Interviewer: The target is [Protein-PII] uridylyltransferase from Mesangiospermae: MELLLEEEVGESSSPPRPYGFPSPHDIRNDIYYKLMEDGNEDAVSNPDFKRQLDAHFNRLPYSYLLDVNVDKAEDVVLHQKILAKARDPGKRPVFHCRFMQLEDLNLEVKGNAEDSEDKRLLTEASSTRQNFVQNPVHEIIFSTVDRPKLLSQLSALLSDVGLNIREAHVFSTIDGYSLDVFVVDGWPDEGTDGLDKVLEQAIVRSEVLVDYIFFSCCIL

The starting minibinder is: MTYEELEEALREAEEEDDELEVDINSPSHHTVLSYPDSDRFFVLVYNPRYGEYVLFGRNGAQEVEAEDEDGEDLTPEEILDEIWEIIEEDQ

Folding the sequences together gives this model.
């Protein structure tokens, strides 16, 4: 019987956080320790990793921290790499695709919900799960220099490829980059090699995604 | 300021339209507009850095005007009117 949280009972220090609602420092630390516990190669091999992680969170809005949380700790490392690549004008726009599993979408059908008279909600949940299984869902992450109209330009590119946007989470860094996370359906395969090639070709065809700042920097 | 007023107007629209469901995620500025009876949904995203709205539907993404030609902010009602026009055209 685990009986006692003596530090909690015997300690009286600063005012506690609202119960069950972690502070930003708690979320950052949880992410760091999750990465260390899982043996993430960047976290365990780099003695400067914690400082770099904190710098990453400091350049992004608080909503980013709430959006990733500890459950998506590996995504934070991926986002760091994507943003690092985006500093190179020759690589913009940077993108990354992955297949999303049902657990990542947080979609559940409650087996006990059949007692509910809200038959519509049960039908919707069941239809969504069945549609999800038949229609693969992918996450596509972009990063480039942030600018007006970028969100609509990226969305137009995804629509031109035939993808349907289910979610869009957009973040601006304080140093002028975007990090844009799209959840899409409409690609028929779980594998992303074909999707990567189609997106690369769509980017090449799209003159509006050419980095205007890159053109203006030809002076040196 | 205008975005918070738009959230309030969306909730009022939900109360007045039995077919509409509104799911607002205020921290991410991400709102799902659903019509469950017709199996339609739309996603409204706001980019606070540029004051820009984009409405996503199955037929693609459309910008939603947030300012008039003089650079003055549109009212929440004017923004919603444009959103409703886009949704009606998507049928």
């Amino acid at each position: 019987m685990e009986l006692l949280l003596e530090e909690e009972v015997g300690e009286s220090s600063s005012p506690p956080r609202p119960y069950g609602f972690p502070s930003p420092h708690d979320i950052r630390n949880d992410i760091y320790y999750k990465l260390m516990e899982d043996g993430n190669e960047d976290a365990v091999s780099n003695p400067d990793f914690k400082r770099q992680l904190d710098a990453h969170f400091n350049r992004l809005p608080y909503s980013y921290l709430l959006d990733v949380n500890v459950d998506k700790a590996e995504d934070v490392v991926l986002h760091q790499k994507i943003l690092a690549k985006a500093r190179d004008p020759g690589k913009r726009p940077v993108f990354h695709c992955r297949f999303m599993q049902l657990e990542d979408l947080n979609l559940e059908v409650k087996g006990n919900a059949e007692d509910s008279e809200d038959k519509r909600l049960l039908t919707e949940a069941s239809s969504t799960r069945q549609n999800f299984v038949q229609n693969p869902v992918h996450e596509i992450i972009f990063s480039t220099v942030d600018r007006p109209k970028l969100l609509s330009q990226l969305s137009a590119l995804l629509s031109d490829v035939g993808l349907n946007i289910r979610e869009a989470h957009v973040f601006s860094t304080i140093d002028g980059y975007s990090l844009d996370v799209f959840v899409v359906d409409g690609w028929p395969d779980e594998g992303t090699d074909g999707l990567d090639k189609v997106l690369e070709q769509a980017i090449v065809r799209s003159e509006v995604l050419v980095d205007y700042i890159f053109f203006s920097c030809c002076i040196l | 300021m205008t975005y918070e007023e738009l959230e309030e107007a969306l909730r009022e629209a939900e109360e007045e339209d039995d077919e509409l469901e509104v799911d607002i995620n205020s921290p991410s500025h991400h709102t799902v507009l659903s019509y469950p009876d017709s199996d339609r949904f739309f996603v409204l995203v706001y980019n606070p850095r540029y004051g820009e709205y984009v409405l996503f539907g199955r037929n693609g993404a459309q910008e939603v005007e947030a300012e008039d030609e003089d650079g003055e902010d549109l009212t929440p009602e004017e923004i919603l009117d444009e959103i409703w026009e886009i949704i009606e055209e998507d049928q």

All structures here are predictions, and every verdict on binding is computed from them rather than measured.

The first step is D to E at binder position 73. What happens?

Designer: D73 sits in a loop with no lasting contact to the target. Predicted affinity is essentially unchanged, so the starting design stays. The longer glutamate finds no steady partner either, which probably explains the result.

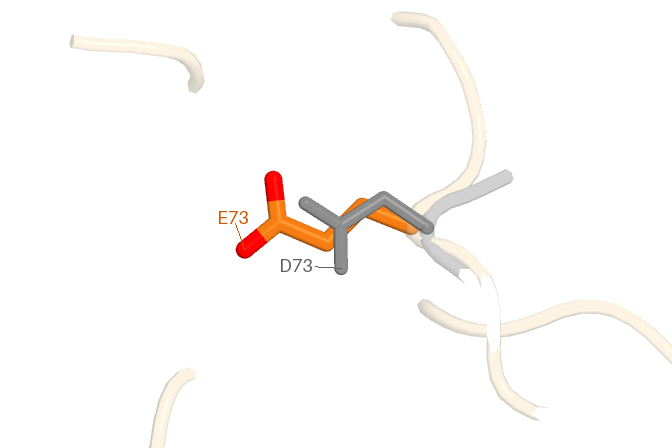
D to E at binder position 73, with the old side chain gray and the new one orange; target residues, blue in close-ups, are too distant to appear here. Dashes in these pictures mark polar contacts in a single prediction; the text counts only contacts that most of the models share.

Interviewer: What about Y to E at position 50?

Designer: This loop tyrosine lies against the target's D146, R147 and P148 and hydrogen bonds to the R147 backbone. Predicted affinity falls sharply, and the edit is dropped. The binder can no longer be placed on the target with confidence. Glutamate probably cannot replace the ring's broad surface, and its charge may repel D146.

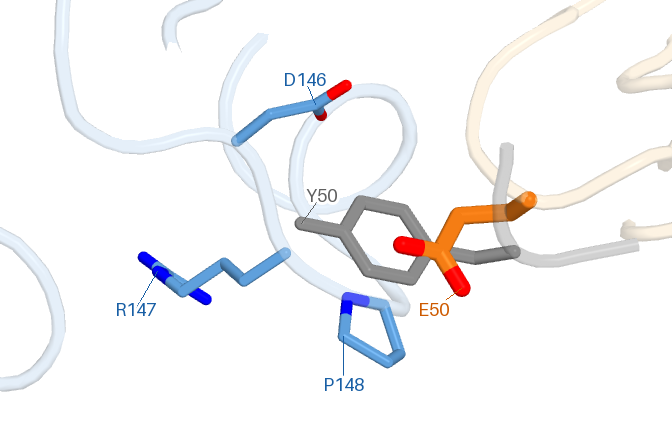
Y to E at binder position 50, with target residues D146, R147 and P148.

Interviewer: And E to D at position 52?

Designer: E52, in strand 4, touches the target's P148 and hydrogen bonds to the backbone of its K149. Predicted affinity holds level, so E52 stays. Aspartate keeps the hydrogen bond but not the packing, and the binder shifts. Its S28 gains a backbone hydrogen bond with target V170, while its Y50 loses the bond to target R147. Such gains and losses may cancel.

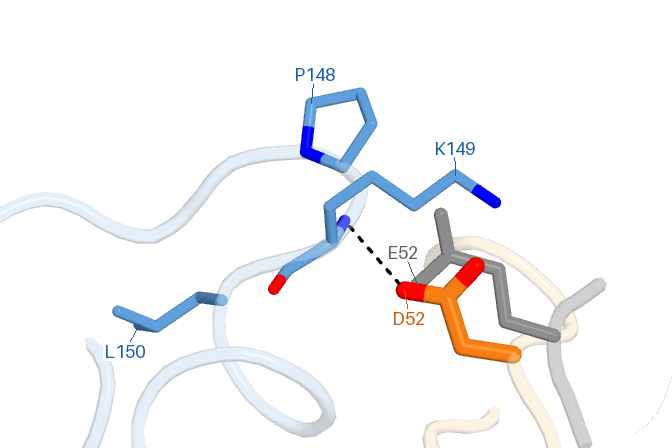
E to D at binder position 52, beside target residues P148, K149 and L150.

Interviewer: What does R to E at position 58 do?

Designer: This loop arginine forms a salt bridge with target D185 but also sits near the positive charge of target R166. There is no real change in predicted affinity, and the edit is not kept. Glutamate makes no lasting contact, so perhaps an attraction and a repulsion disappear together.

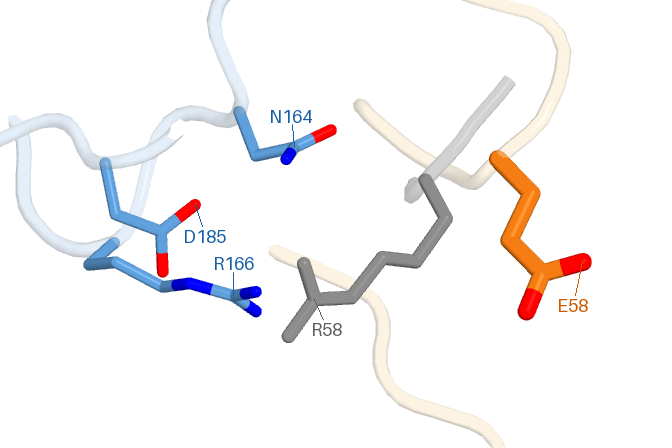
R to E at binder position 58, with target residues N164, R166 and D185.

Interviewer: How does E to K at position 63 fare?

Designer: E63, in strand 5, rests against the target's K149 and S152, with a salt bridge to the first and a hydrogen bond to the second. The edit brings a large fall in predicted affinity and is discarded. No reliable bound arrangement emerges, but a positive charge facing K149 plausibly turns attraction into repulsion.

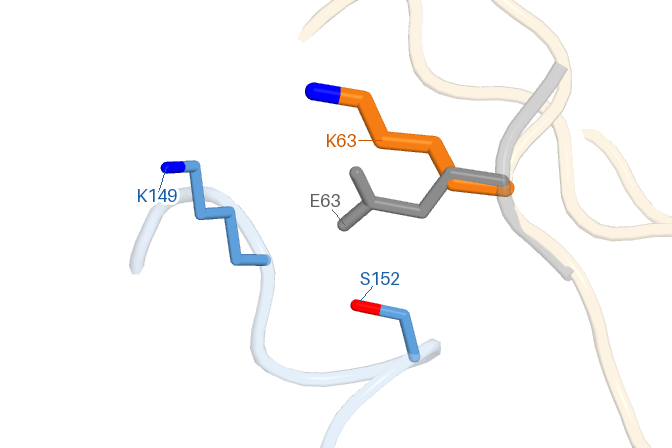
E to K at binder position 63, with target residues K149 and S152.

Interviewer: What comes of R to K at position 49?

Designer: From its loop, R49 forms a salt bridge with the target's D146, touches S172 and hydrogen bonds to the T173 backbone. Predicted affinity rises, making this the best design so far. Lysine keeps only the salt bridge, and binder E63 loses touch with target S152, so the contacts do not explain the gain.

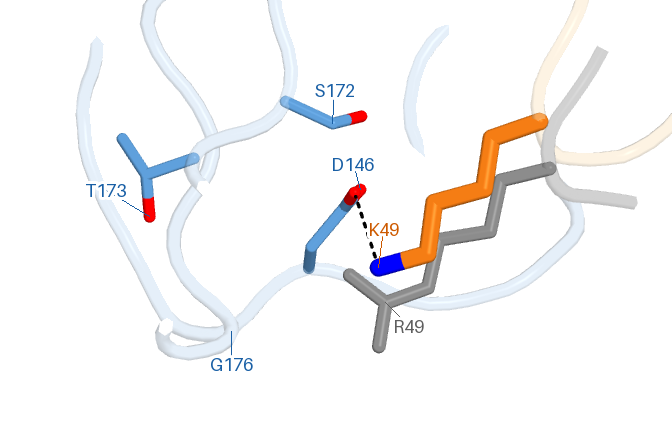
R to K at binder position 49, with target residues D146, S172 and T173.

Interviewer: And K to Y at position 49?

Designer: K49 pairs with target D146. With tyrosine, predicted affinity falls, so lysine stays. The ring rests on target S172 without a salt bridge, and binder N47 loses contact with target V170. Since arginine and lysine both pair with D146, the missing positive charge is the likely cost.

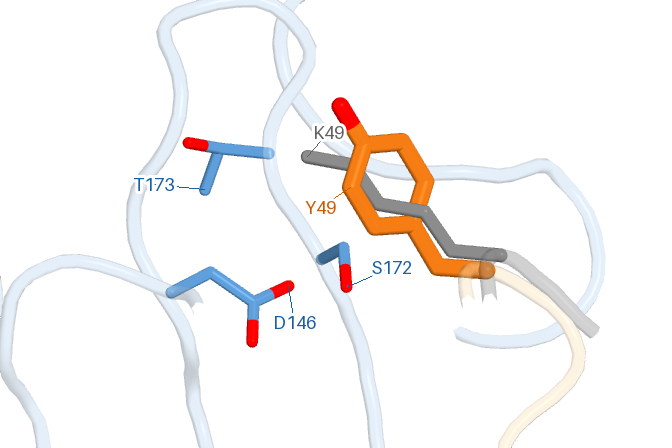
K to Y at binder position 49, near target residues D146, S172 and T173.

Interviewer: The next step is E to S at position 52. What follows?

Designer: In the best design so far, E52 lies against the target's P148 and K149 and bonds to the K149 backbone. Predicted affinity falls steeply, and E52 is retained. Serine has no steady partner, and the binder shifts, with its V45 leaving target L151 and A168 for V170. Glutamate and aspartate both make the backbone bond, whereas serine may be too short.

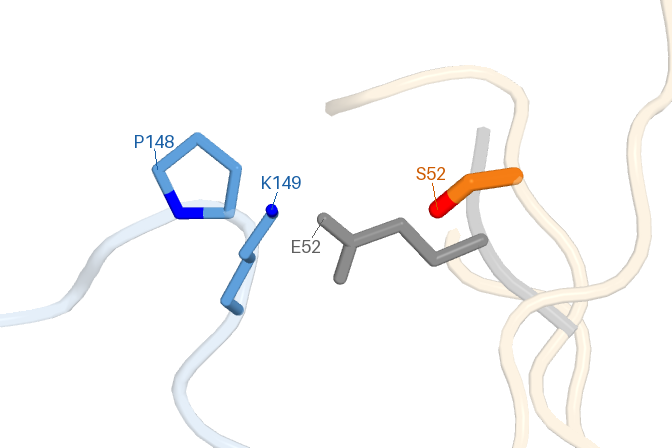
E to S at binder position 52, with target residues P148 and K149.

Interviewer: What about H to F at position 30?

Designer: H30, in strand 2, touches the target's E167 and H169. This edit raises predicted affinity and is carried forward with K49. Phenylalanine keeps those contacts and adds target A168, while binder V43 now meets target R166. A larger, less polar ring probably covers this target strand better.

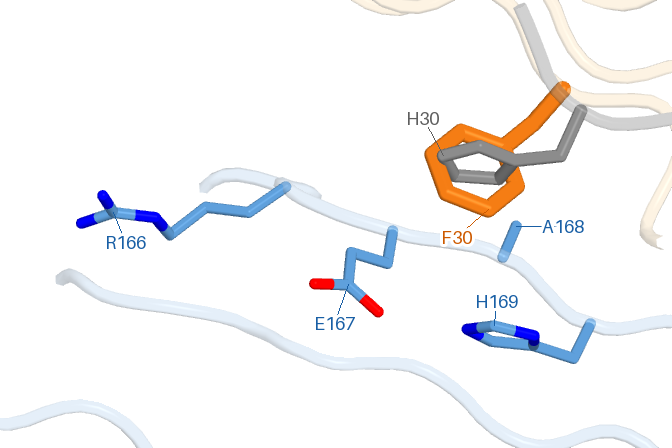
H to F at binder position 30, with target residues R166, E167, A168 and H169.

Interviewer: And F to Q at position 30?

Designer: F30 spans the target's E167, A168 and H169. Predicted affinity falls a long way, so phenylalanine stays. Glutamine trades that packing for a hydrogen bond to the A168 backbone, and binder S28 loses its bond to target D67. The site seems to favor a flat ring, which histidine and phenylalanine both supply.

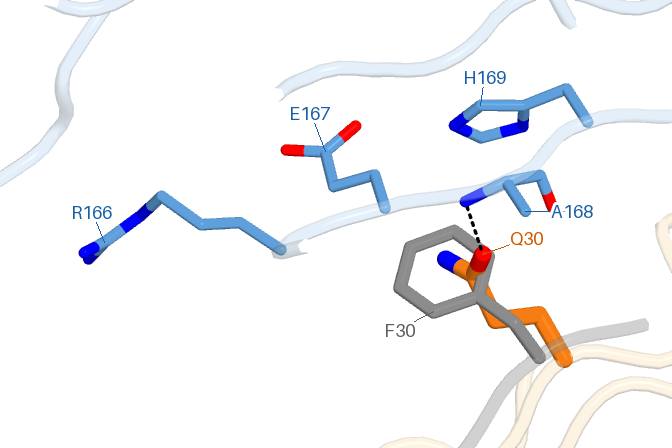
F to Q at binder position 30, beside target residues R166, E167, A168 and H169.

Interviewer: What happens with S to M at position 28 together with N to L at position 47?

Designer: S28, in a loop, hydrogen bonds to the target's D67 and H169 and rests against the latter. N47, in strand 3, touches target V170. Predicted affinity falls sharply, and neither edit is kept. Methionine touches D67 without those hydrogen bonds, leucine meets target L151 as well as V170, and binder F30 and V45 lose target A168. The lost bonds may matter, but the blame cannot be assigned to either edit alone.

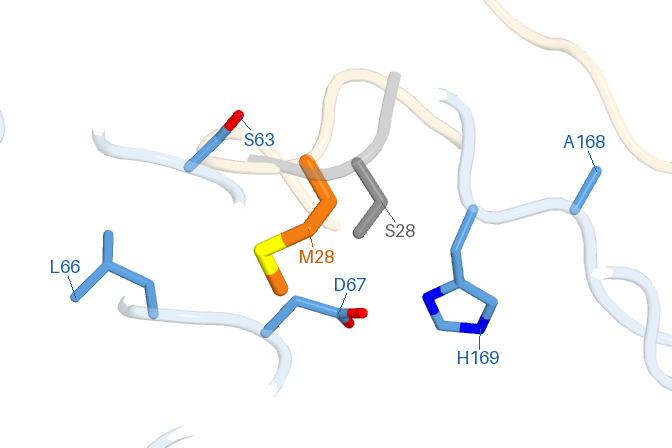
S to M at binder position 28, with target residues including L66, D67 and H169.

Interviewer: How about S to W at position 28?

Designer: Again the serine starts out bridging target D67 and H169. The result is a fall in predicted affinity, so S28 remains. Tryptophan touches both and still bonds to D67, but not to H169. Both bulky replacements lose that bond, suggesting that a small polar side chain fits better here.

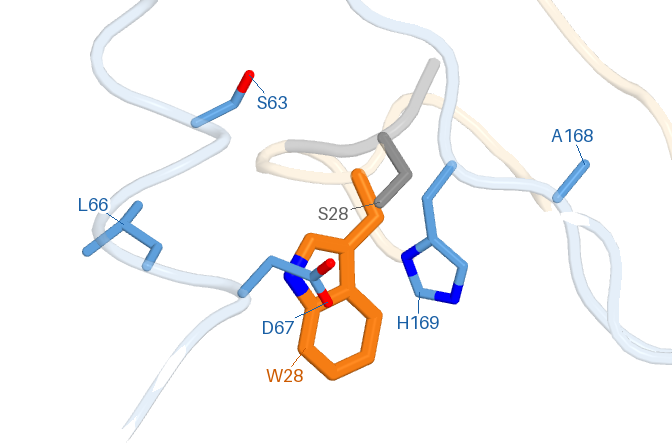
S to W at binder position 28, with target residues including D67, A168 and H169.

Interviewer: What does E to R at position 63 do?

Designer: In the best design so far, E63 has its salt bridge to target K149 and once more bonds to target S152. Predicted affinity falls heavily, and the edit is dropped. Arginine loses both interactions and puts a positive charge near K149. Together with the lysine result, this points to charge repulsion.

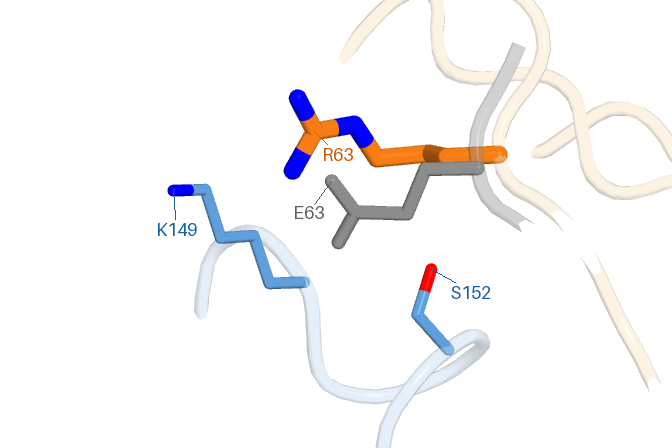
E to R at binder position 63, with target residues K149 and S152.

Interviewer: What about F to V at position 56 together with A to V at position 61?

Designer: F56, in strand 4, touches the target's S159, L163, N164 and I165, and A61, in strand 5, touches its S155. Predicted affinity rises, and both edits join the best design so far. V56 keeps only I165, while V61 covers S155 and A156 on the target helix. Valine suits strands, and redistributing bulk may improve the fit, though neither edit can be credited separately.

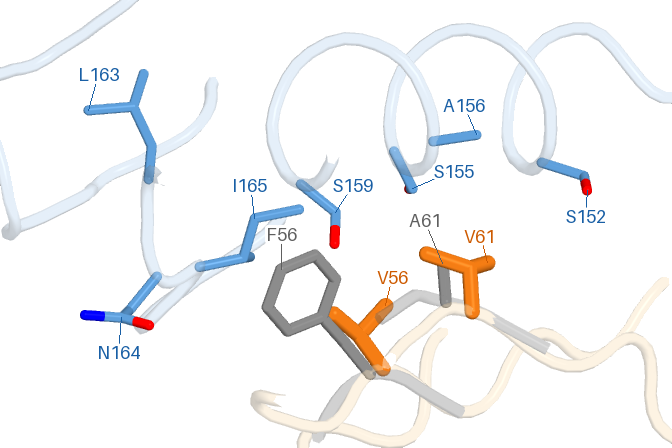
F to V at binder position 56 and A to V at position 61, with target residues including S155, A156, S159 and I165.

Interviewer: And P to L at position 27?

Designer: This loop proline rests on target L66. Predicted affinity stays about where it is, so proline remains. Leucine also reaches the target's S63 and D67, but touching these polar residues may offer a hydrophobic side chain little.

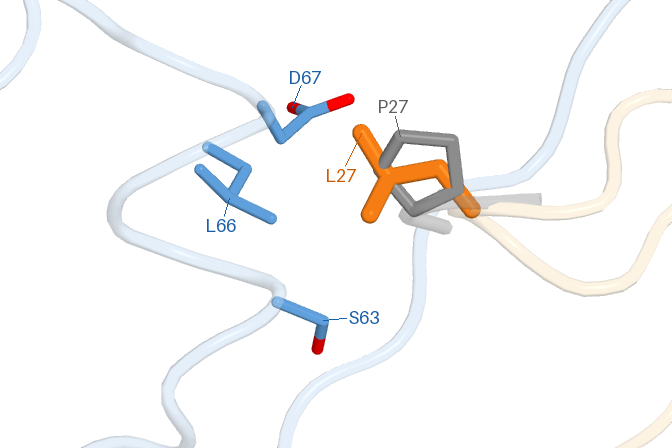
P to L at binder position 27, with target residues S63, L66 and D67.

Interviewer: Which design is best overall?

Designer: The one combining R to K at position 49, H to F at position 30, F to V at position 56 and A to V at position 61. Its predicted affinity is far above that of the start, and its interface is modelled with confidence.

Its sequence is: MTYEELEEALREAEEEDDELEVDINSPSHFTVLSYPDSDRFFVLVYNPKYGEYVLVGRNGVQEVEAEDEDGEDLTPEEILDEIWEIIEEDQ

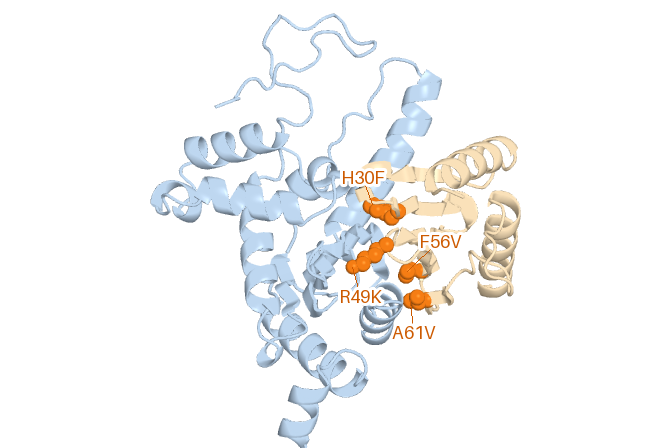
The whole final complex, with the target pale blue, the binder pale orange and the side chains that differ from the start as orange spheres.

Interviewer: What does this target want from a binder?

Designer: Along the target loop from D146 to K149, the predictions favor lysine at binder position 49 facing D146, tyrosine at 50 lying across the loop, glutamate or aspartate at 52 reaching the K149 backbone, and glutamate at 63 pairing with the K149 side chain.

Around target H169, they favor phenylalanine at binder position 30 and a small hydrogen-bonding serine at 28. Valines at 56 and 61 are favored as a pair, against target I165, S155 and A156. Binder V45 and V54 cover target L151, and binder F41 and V43 meet target R166, although no edit tests these positions.

The edits at 27, 58 and 73 make little predicted difference. The predictions argue against a positive charge at 63, tyrosine at 49, serine at 52, bulk at 28, and swapping the rings at 30 and 50 for flexible polar side chains.